Designing a nanobody against a DUF3006 domain-containing protein

The target is a DUF3006 domain-containing protein from Eubacteriales, possibly a single domain of it. Its binding site combines strands and loops rich in acidic residues with a helical stretch bearing exposed hydrophobic side chains. Every structure and binding outcome described here is computed, not measured.

Target sequence: MKQRAIVDRFEGEFIILECDDGKYIKINRANAPAMVGEGMVVWYEDDRILSIDEAETARQEYDLQKRFERLLGRRNLM

Starting nanobody sequence: QVQLVESGGGLVQPGGSLRLSCVDSRSLYRRNVSNWYRQAPGKERELVAALISPNNTLYADSVKGRFTISRDNAKNTVYLQMRDLKPEDTAVYYCNLFSRRTKKDGPWGQGTQVTVSS

Predicted complex (target, then binder):
């Protein structure tokens, strides 16, 4: 059954995923699409990254951008 | 045990430079947004810089062009390079890691004091 995770970082030949339950999974780069990058939302099953969820990745990036822009606005942006 | 340790602050003259460091002592696989805040006496803590992703950084207007946030993942360290420091930059500086998963800030440390004075 495939599961969602966020790419946390790269360590040598491994991609480190943070799962929805807070656990971390190591997946070998050979078992992942070449364009996988930090912060991307991915679907994985067993020891393989199956796909990048591009829509959810973009939505999360937008939400983060908006959050931090609002925090900057506390200085009375003109 | 302290989870985030800021260092590199000090007393500096106007126009000077400092590089702040932030080390996650737990070496945990956490959070994907590294950021720096500061708090001057009598003021609220305010965001200074955020590293949302490798190609997406945000800065407060008051520091844009003078401060640079960066991260060295091999060392679990986030940096704030500060140049052309001004008295208005005087504050305690805090790093923080914002979790993409939980949508929450991590715990705050003690911070590092930066004082810009003649």
């Amino acid at each position: 059954m495939k599961q969602r995770a966020i790419v946390d970082r790269f360590e040598g030949e491994f991609i480190i995923l943070e799962c929805d339950d807070g656990k971390y999974i190591k997946i070998n780069r050979a078992n992942a699409p070449a364009m996988v990058g930090e912060g991307m939302v991915v679907w994985y099953e067993d020891d393989r990254i199956l796909s990048i969820d591009e829509a959810e990745t973009a939505r999360q990036e937008y939400d983060l951008q908006k959050r931090f822009e609002r925090l900057l606005g506390r200085r009375n942006l003109m | 045990q302290v989870q985030l340790v800021e260092s590199g602050g000090g007393l500096v003259q106007p126009g000077g430079s400092l590089r702040l460091s932030c080390v996650d002592s737990r070496s945990l696989y956490r959070r994907n947004v590294s950021n720096w805040y500061r708090q001057a006496p009598g003021k609220e803590r305010e965001l200074v810089a955020a590293l949302i992703s490798p190609n997406n950084t945000l800065y407060a207007d008051s520091v844009k062009g003078r401060f640079t946030i960066s991260r060295d993942n091999a060392k679990n360290t986030v940096y704030l390079q500060m140049r052309d420091l001004k008295p208005e930059d005087t504050a305690v500086y805090y790093c923080n890691l914002f979790s993409r998963r939980t949508k929450k800030d991590g715990p705050w440390g003690q911070g590092t004091q930066v004082t810009v004075s003649s």

Residues are numbered sequentially along each chain, without an antibody numbering scheme. The starting nanobody meets the target's helical Leu64, Phe68, Leu71 and Leu72 with framework and CDR residues, while its Arg31 and Arg101 pair with the target's Glu18 on a strand. This design is the first lead, and each set of substitutions is made on the current lead.

If Y29D+N35Y+N56Q went into the binder, would the complex be more or less stable? Less stable, by prediction. In CDR1, position 29 has no steady contact either way, while Tyr35 extends beyond the target's Phe68 to Arg67 and Leu71. Gln56 in CDR2 keeps a hydrogen bond to target Gln65 but loses Glu61. The pose shifts, and binder Val33, Ile52 and Phe98 all leave Phe68. The bulky tyrosine may displace them, though it is not tested alone.

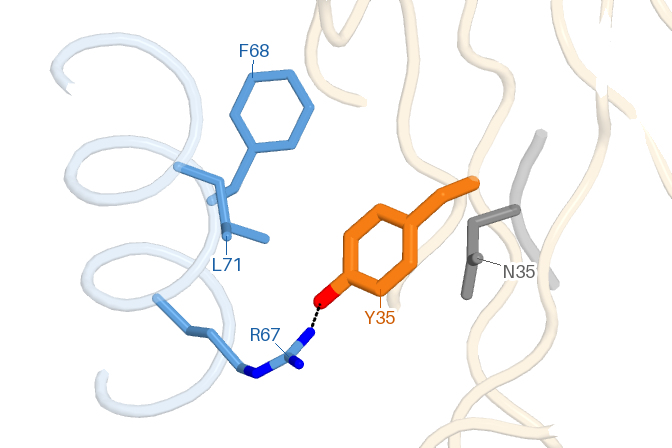
N35Y beside target Arg67, Phe68 and Leu71, with the old side chain gray, the new one orange and target residues blue. The close-ups each come from a single predicted structure, whose polar contacts are dashed; some don't hold up in repeat predictions, and the text doesn't count them.

Does V33F improve binding to the target? No, it is predicted to make binding worse. Val33 in CDR1 rests against the target's Leu64 and Phe68, whereas phenylalanine keeps only Leu64, and binder Ser53 loses its hydrogen bond to target Glu61. The ring is probably too large for this spot.

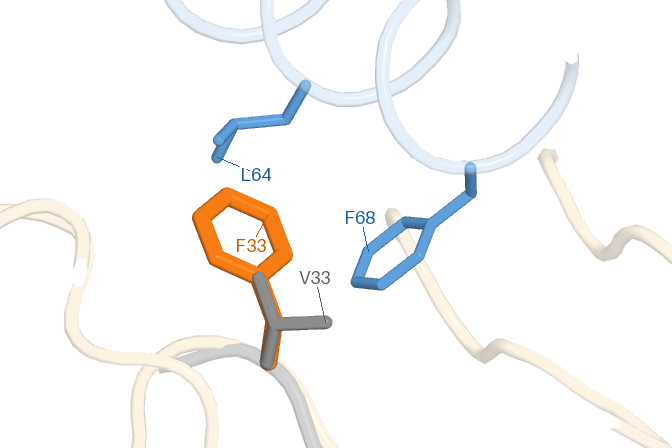
V33F with target Leu64 and Phe68.

Does the R31H variant weaken or strengthen association with the target? It strengthens it in the model. Arginine's salt bridge to target Glu18 becomes a hydrogen bond, and the histidine also nestles against target Ile6 and Asp8, bonding to Asp8 through its backbone. Nearby binder Leu28 and Tyr29 gain contacts too. A compact polar ring seems to let CDR1 settle onto the strands. This design becomes the current lead.

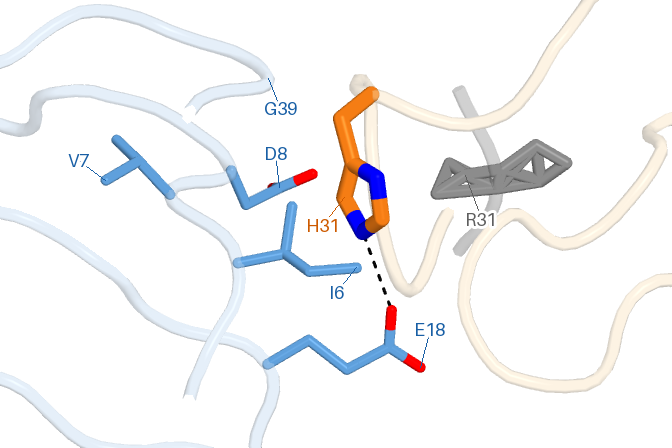
R31H with target Ile6, Asp8 and Glu18, the old binder laid onto the new pose.

Does A50D+N56L+R101L gain or lose affinity compared with the current lead? It loses a great deal of predicted affinity. In CDR2, Asp50 puts a charge against the target's hydrophobic Phe68, and Leu56 cannot keep the hydrogen bond to target Gln65. In CDR3, Leu101 gives up the salt bridge to target Glu18 and the contacts with Asp20, Asp21 and Gly22. All three could contribute.

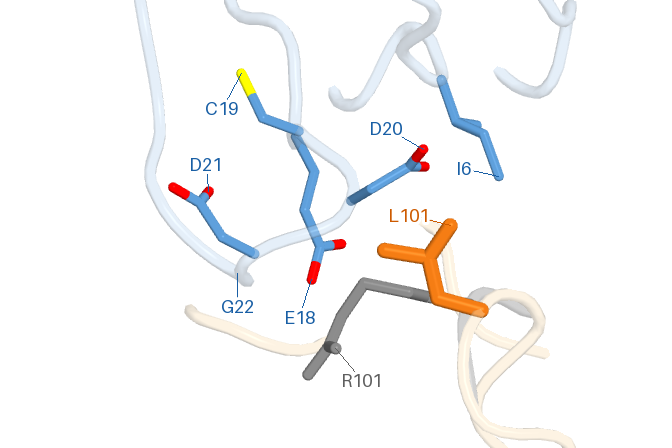
R101L with target Ile6, Glu18, Asp20 and Asp21.

With R101L alone, would the complex be more or less stable? The prediction is less stable. Arginine stretches along the target's acidic loop and pairs with Glu18, while leucine only lies against Glu18, probably lacking the reach as well as the charge. The loss is smaller than before, which suggests that A50D, N56L or both add harm.

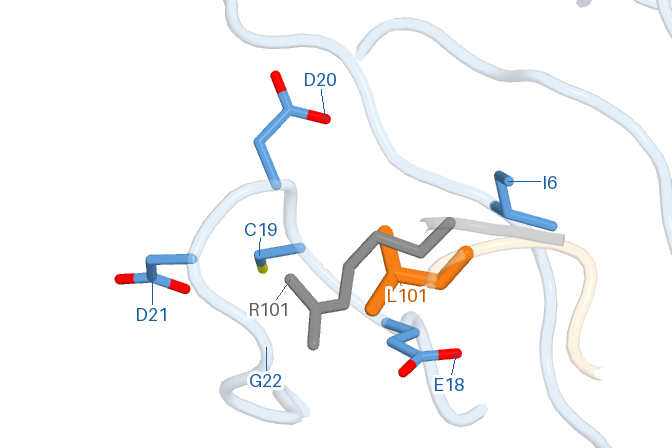
R101L with target Glu18, Asp20, Asp21 and Gly22.

Does R30T improve binding? No, it is predicted to be roughly neutral. Arg30 in CDR1 sits near the like charge of target Arg9. Threonine removes that pairing and adds hydrogen bonds to target Asp8, but binder Arg101 loses its bond to the backbone of target Asp20. The changes may cancel.

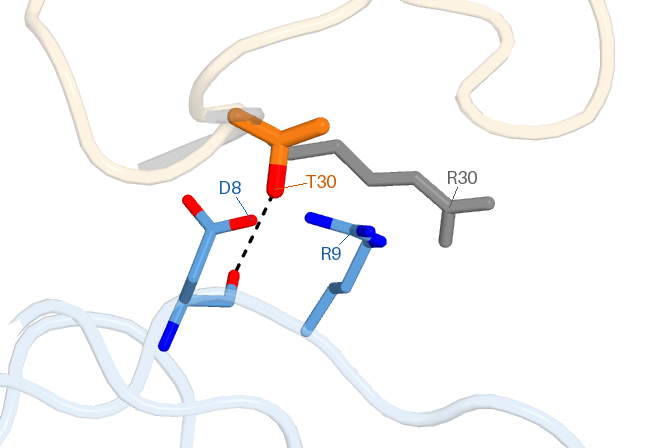
R30T with target Asp8 and Arg9.

Does L28I+Y29L+L58P weaken or strengthen the association? It is expected to weaken it. Position 28 loses its backbone hydrogen bond to target Arg9, and Leu29 abandons tyrosine's contacts with target Asp8, Glu18 and Gly22. In CDR2, Pro58 keeps target Leu72 but leaves Gln65 and Phe68. Both parts of the site lose contact, so no single substitution can be blamed.

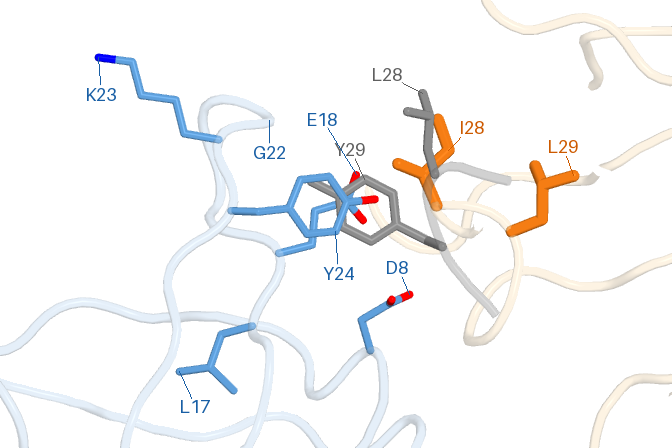
Y29L and L28I with target Asp8, Glu18, Gly22 and Tyr24.

Does V33P gain or lose affinity? It gains predicted affinity. Proline touches the same target residues as valine, Leu64 and Phe68, so its own contacts do not explain the gain. Its rigid ring may steady CDR1 while remaining small. Elsewhere, binder Arg71 pairs with target Glu38, and binder Arg100 bonds to the backbone of target Gly39. V33P joins the current lead.

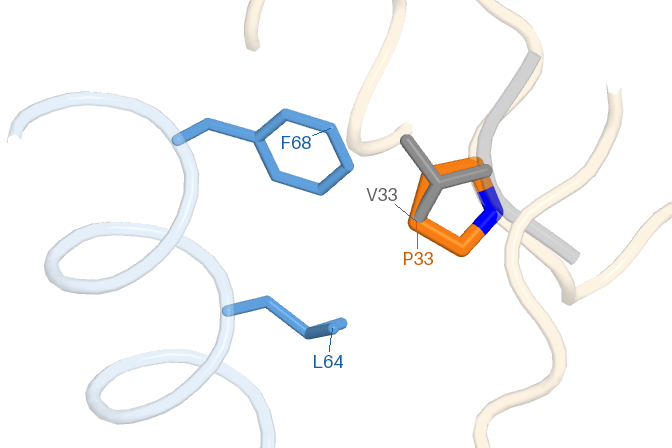
V33P with target Leu64 and Phe68.

If Y59R went into the binder, would the complex be more or less stable? About equally stable, as modelled. Tyr59 in CDR2 only grazes target Leu72. Arg59 hydrogen-bonds to target Arg74 through its backbone, which requires no particular side chain.

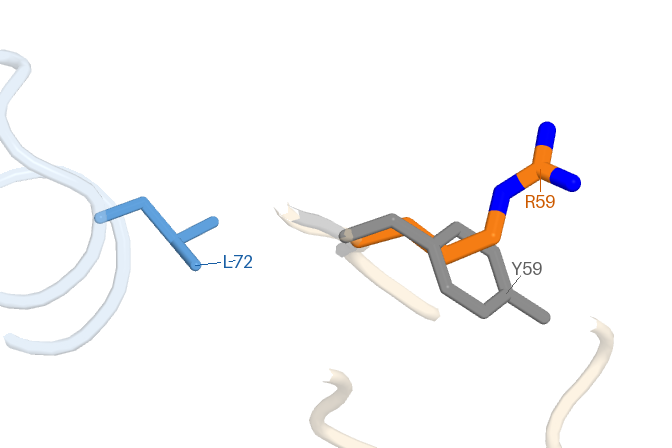
Y59R with target Leu72.

Does I52L+R101M+D105E improve binding? No, predicted binding is roughly unchanged. Leu52 in CDR2 keeps the target's Gln65 and Phe68 but drops Leu64, and Glu105 in CDR3 loses the salt bridge to target Arg67. Met101 cannot pair with target Glu18, yet it lies along Ala5, Ile6, Glu18, Cys19 and Asp20. A long, flexible chain may replace arginine better than leucine does, although the accompanying substitutions blur that comparison.

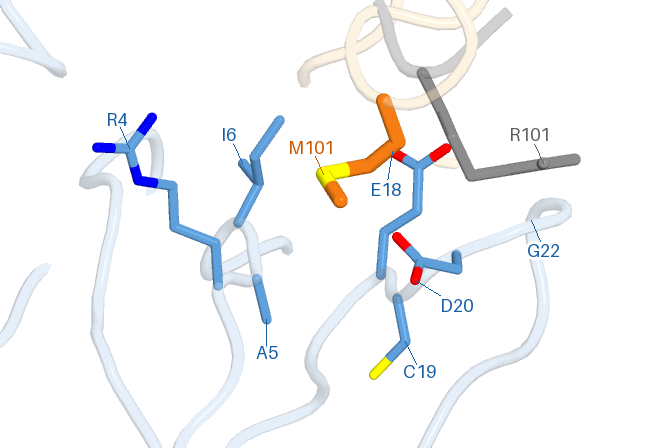
R101M with target Ala5, Ile6, Glu18, Cys19 and Asp20.

Does L28Q weaken or strengthen the association? It does neither in the prediction. Leu28 in CDR1 now only brushes the target's Asp8 and Arg9. Glutamine brings a backbone hydrogen bond to target Tyr24, with no evident benefit.

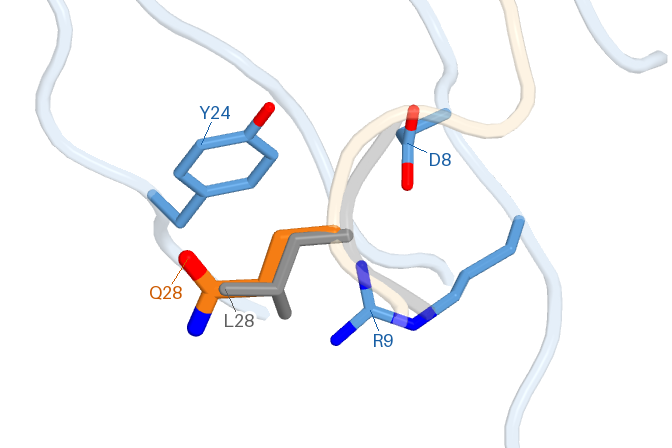
L28Q with target Asp8, Arg9 and Tyr24.

Does Y59D gain or lose affinity? Neither, as computed affinity is conserved. Aspartate makes the same backbone bond to target Arg74 that arginine did. Since opposite charges fare alike, this side chain appears to matter little.

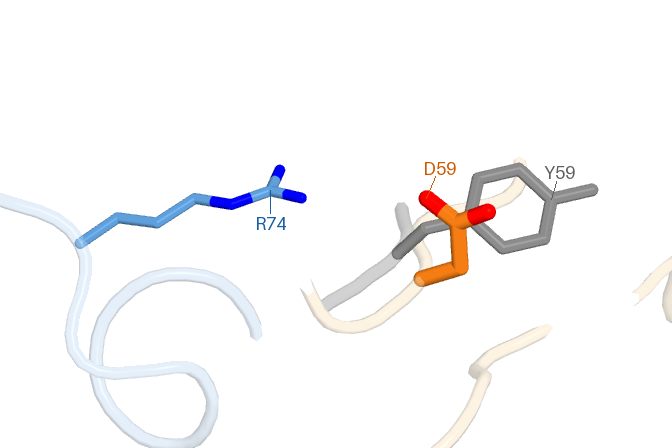
Y59D with target Arg74.

With I52N+P54K+R100H, would the complex be more or less stable? It is predicted to be far less stable. Polar Asn52 loses isoleucine's hold on the target's Leu64, Gln65 and Phe68. His100 in CDR3 keeps Leu64 but no longer reaches target Ile6, Gly39 or Gln60. Lys54 in CDR2 gains a salt bridge to target Glu61, which apparently cannot offset those losses.

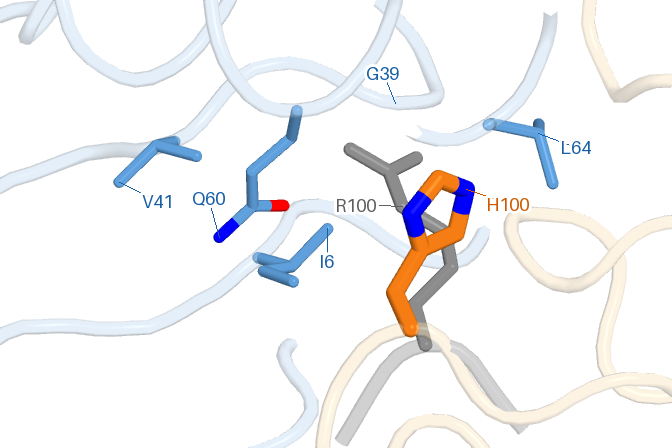
R100H with target Ile6, Gly39, Gln60 and Leu64.

Does L28Y improve binding? No, the modelled effect is roughly neutral. Like leucine, tyrosine merely skims the target's Asp8 and Arg9, so its extra bulk seems to go unused.

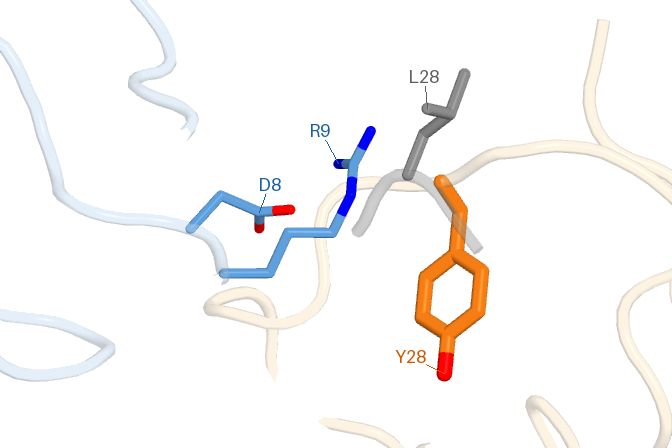
L28Y with target Asp8 and Arg9.

Does S27W+Y29S+S34V weaken or strengthen the association? It is predicted to strengthen it. Ser27 hardly meets the target, whereas Trp27 lies against target Arg9 and Tyr24, partners that suit a broad aromatic ring. Ser29 trades tyrosine's contact with Tyr24 for a hydrogen bond to target Asp8, and position 34 makes no steady contact before or after. Binder Arg30 also reaches target Glu38, and binder Asn32 bonds to target Glu18. The credit belongs to the CDR1 trio together, and all three enter the current lead.

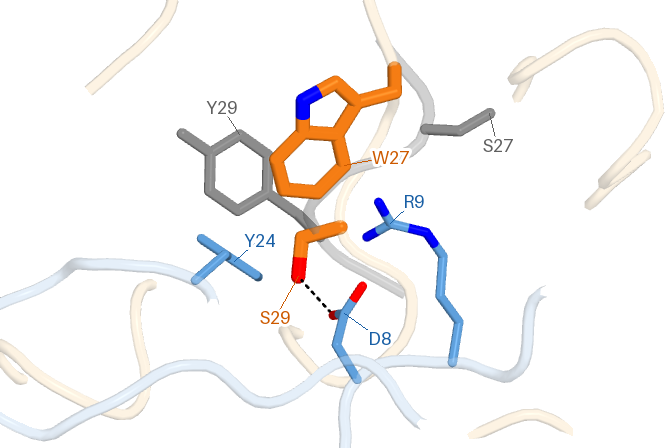
Y29S and S27W with target Asp8, Arg9 and Tyr24.

Does W27S+H31P+F98Y gain or lose affinity? It loses affinity in the model. Ser27 gives up tryptophan's contact with target Tyr24 and most of that with Arg9. Pro31 still touches target Ile6 and Asp8 but lacks histidine's hydrogen bonds to Asp8 and Glu18, and the binder's Arg30 and Asn32 lose bonds too. Tyr98 in CDR3 keeps phenylalanine's partners, so CDR1 is the likelier source of the loss.

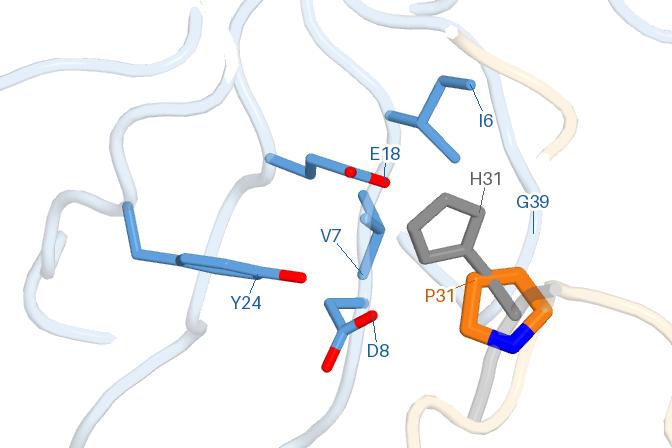
H31P with target Ile6, Asp8 and Glu18.

If H31R went into the binder, would the complex be more or less stable? Far less stable, by prediction. Arginine stays beside target Ile6 and Asp8 but turns toward Glu38 and Gly39, without histidine's hydrogen bonds or the original salt bridge to Glu18. Binder Arg101 also loses close contact with Glu18. Fit seems to count for more here than positive charge.

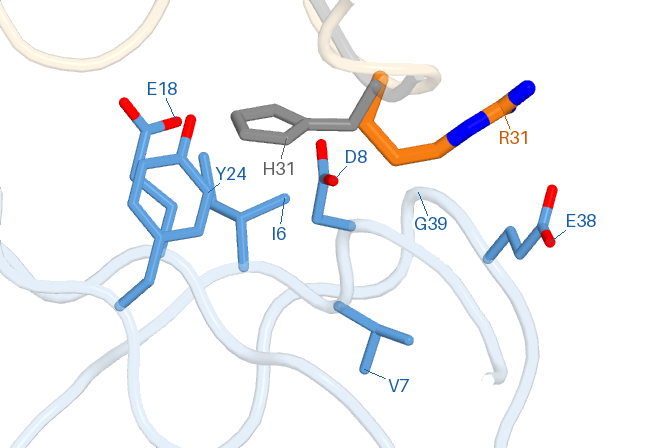
H31R with target Ile6, Asp8, Glu18, Glu38 and Gly39.

Does S29W+N32V+P54G improve binding? No, it makes predicted binding much worse. Trp29 loses serine's hydrogen bond to target Asp8, and Val32 loses asparagine's bond to target Glu18. Gly54 gives up only a faint contact with target Glu38, though it may loosen CDR2. Removing polar partners from the acidic strands is a plausible cause, but no substitution is isolated.

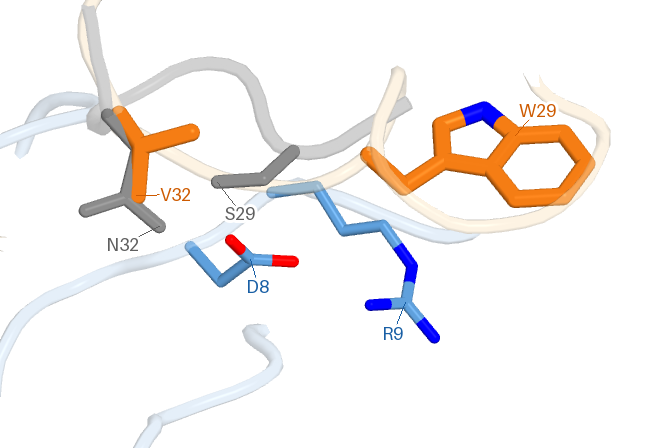
S29W and N32V with target Asp8 and Arg9, the old binder laid onto the new pose.

Does W27S+P33V+F98Y weaken or strengthen the association? It weakens the modelled association. Position 27 again loses its hold on the target's Arg9 and Tyr24. Val33 and Tyr98 keep their predecessors' partners, but binder Asn35 leaves target Phe68. The result fits the earlier preference for Pro33, without separating that from the other substitutions.

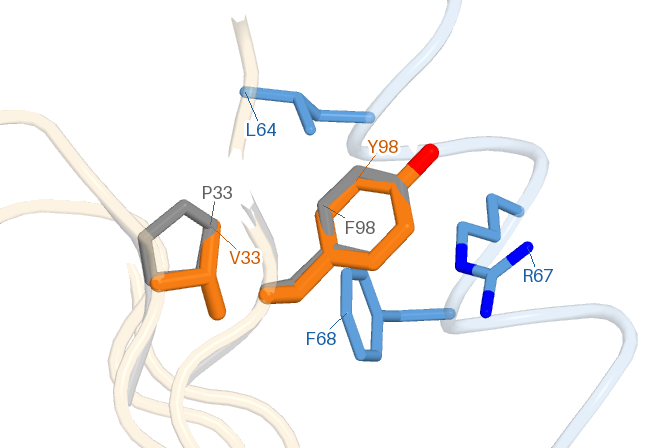
F98Y and P33V with target Leu64, Arg67 and Phe68.

The best design overall carries S27W+Y29S+R31H+V33P+S34V, all in CDR1. It is predicted to bind far better than the starting nanobody, with a confidently modelled interface.

Final nanobody sequence: QVQLVESGGGLVQPGGSLRLSCVDSRWLSRHNPVNWYRQAPGKERELVAALISPNNTLYADSVKGRFTISRDNAKNTVYLQMRDLKPEDTAVYYCNLFSRRTKKDGPWGQGTQVTVSS

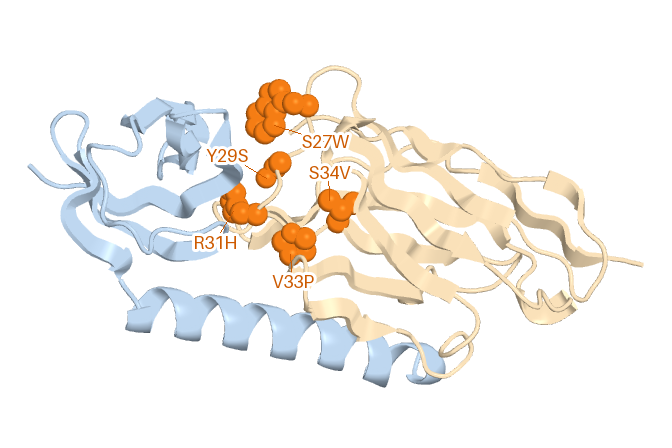
The whole final complex, with the target pale blue, the binder pale orange and side chains that differ from the start as orange spheres.

On the target's helical face, the predictions favor a snug, largely hydrophobic cover for Leu64, Phe68, Leu71 and Leu72, supplied by the binder's Leu47, Ala50, Ile52, Leu58 and Phe98 and a small, rigid Pro33. Phenylalanine at 33 fares worse, as do combinations with tyrosine at 35, aspartate at 50, asparagine at 52 or proline at 58.

On the strands, the predictions favor compact hydrogen-bonding partners for the target's Asp8 and Glu18. The clearest case is binder His31, where arginine should be avoided. Support for binder Ser29 and Asn32, and for Trp27 against target Arg9 and Tyr24, comes only from combined substitutions.

In CDR3, the predictions favor long side chains, with Arg100 reaching target Gly39 and Gln60, and Arg101 lying along target Glu18 and the acidic loop. At 101, leucine is unfavorable, while methionine is tolerated in combination. Binder positions 28 and 59 accept varied side chains on their own and offer little predicted gain.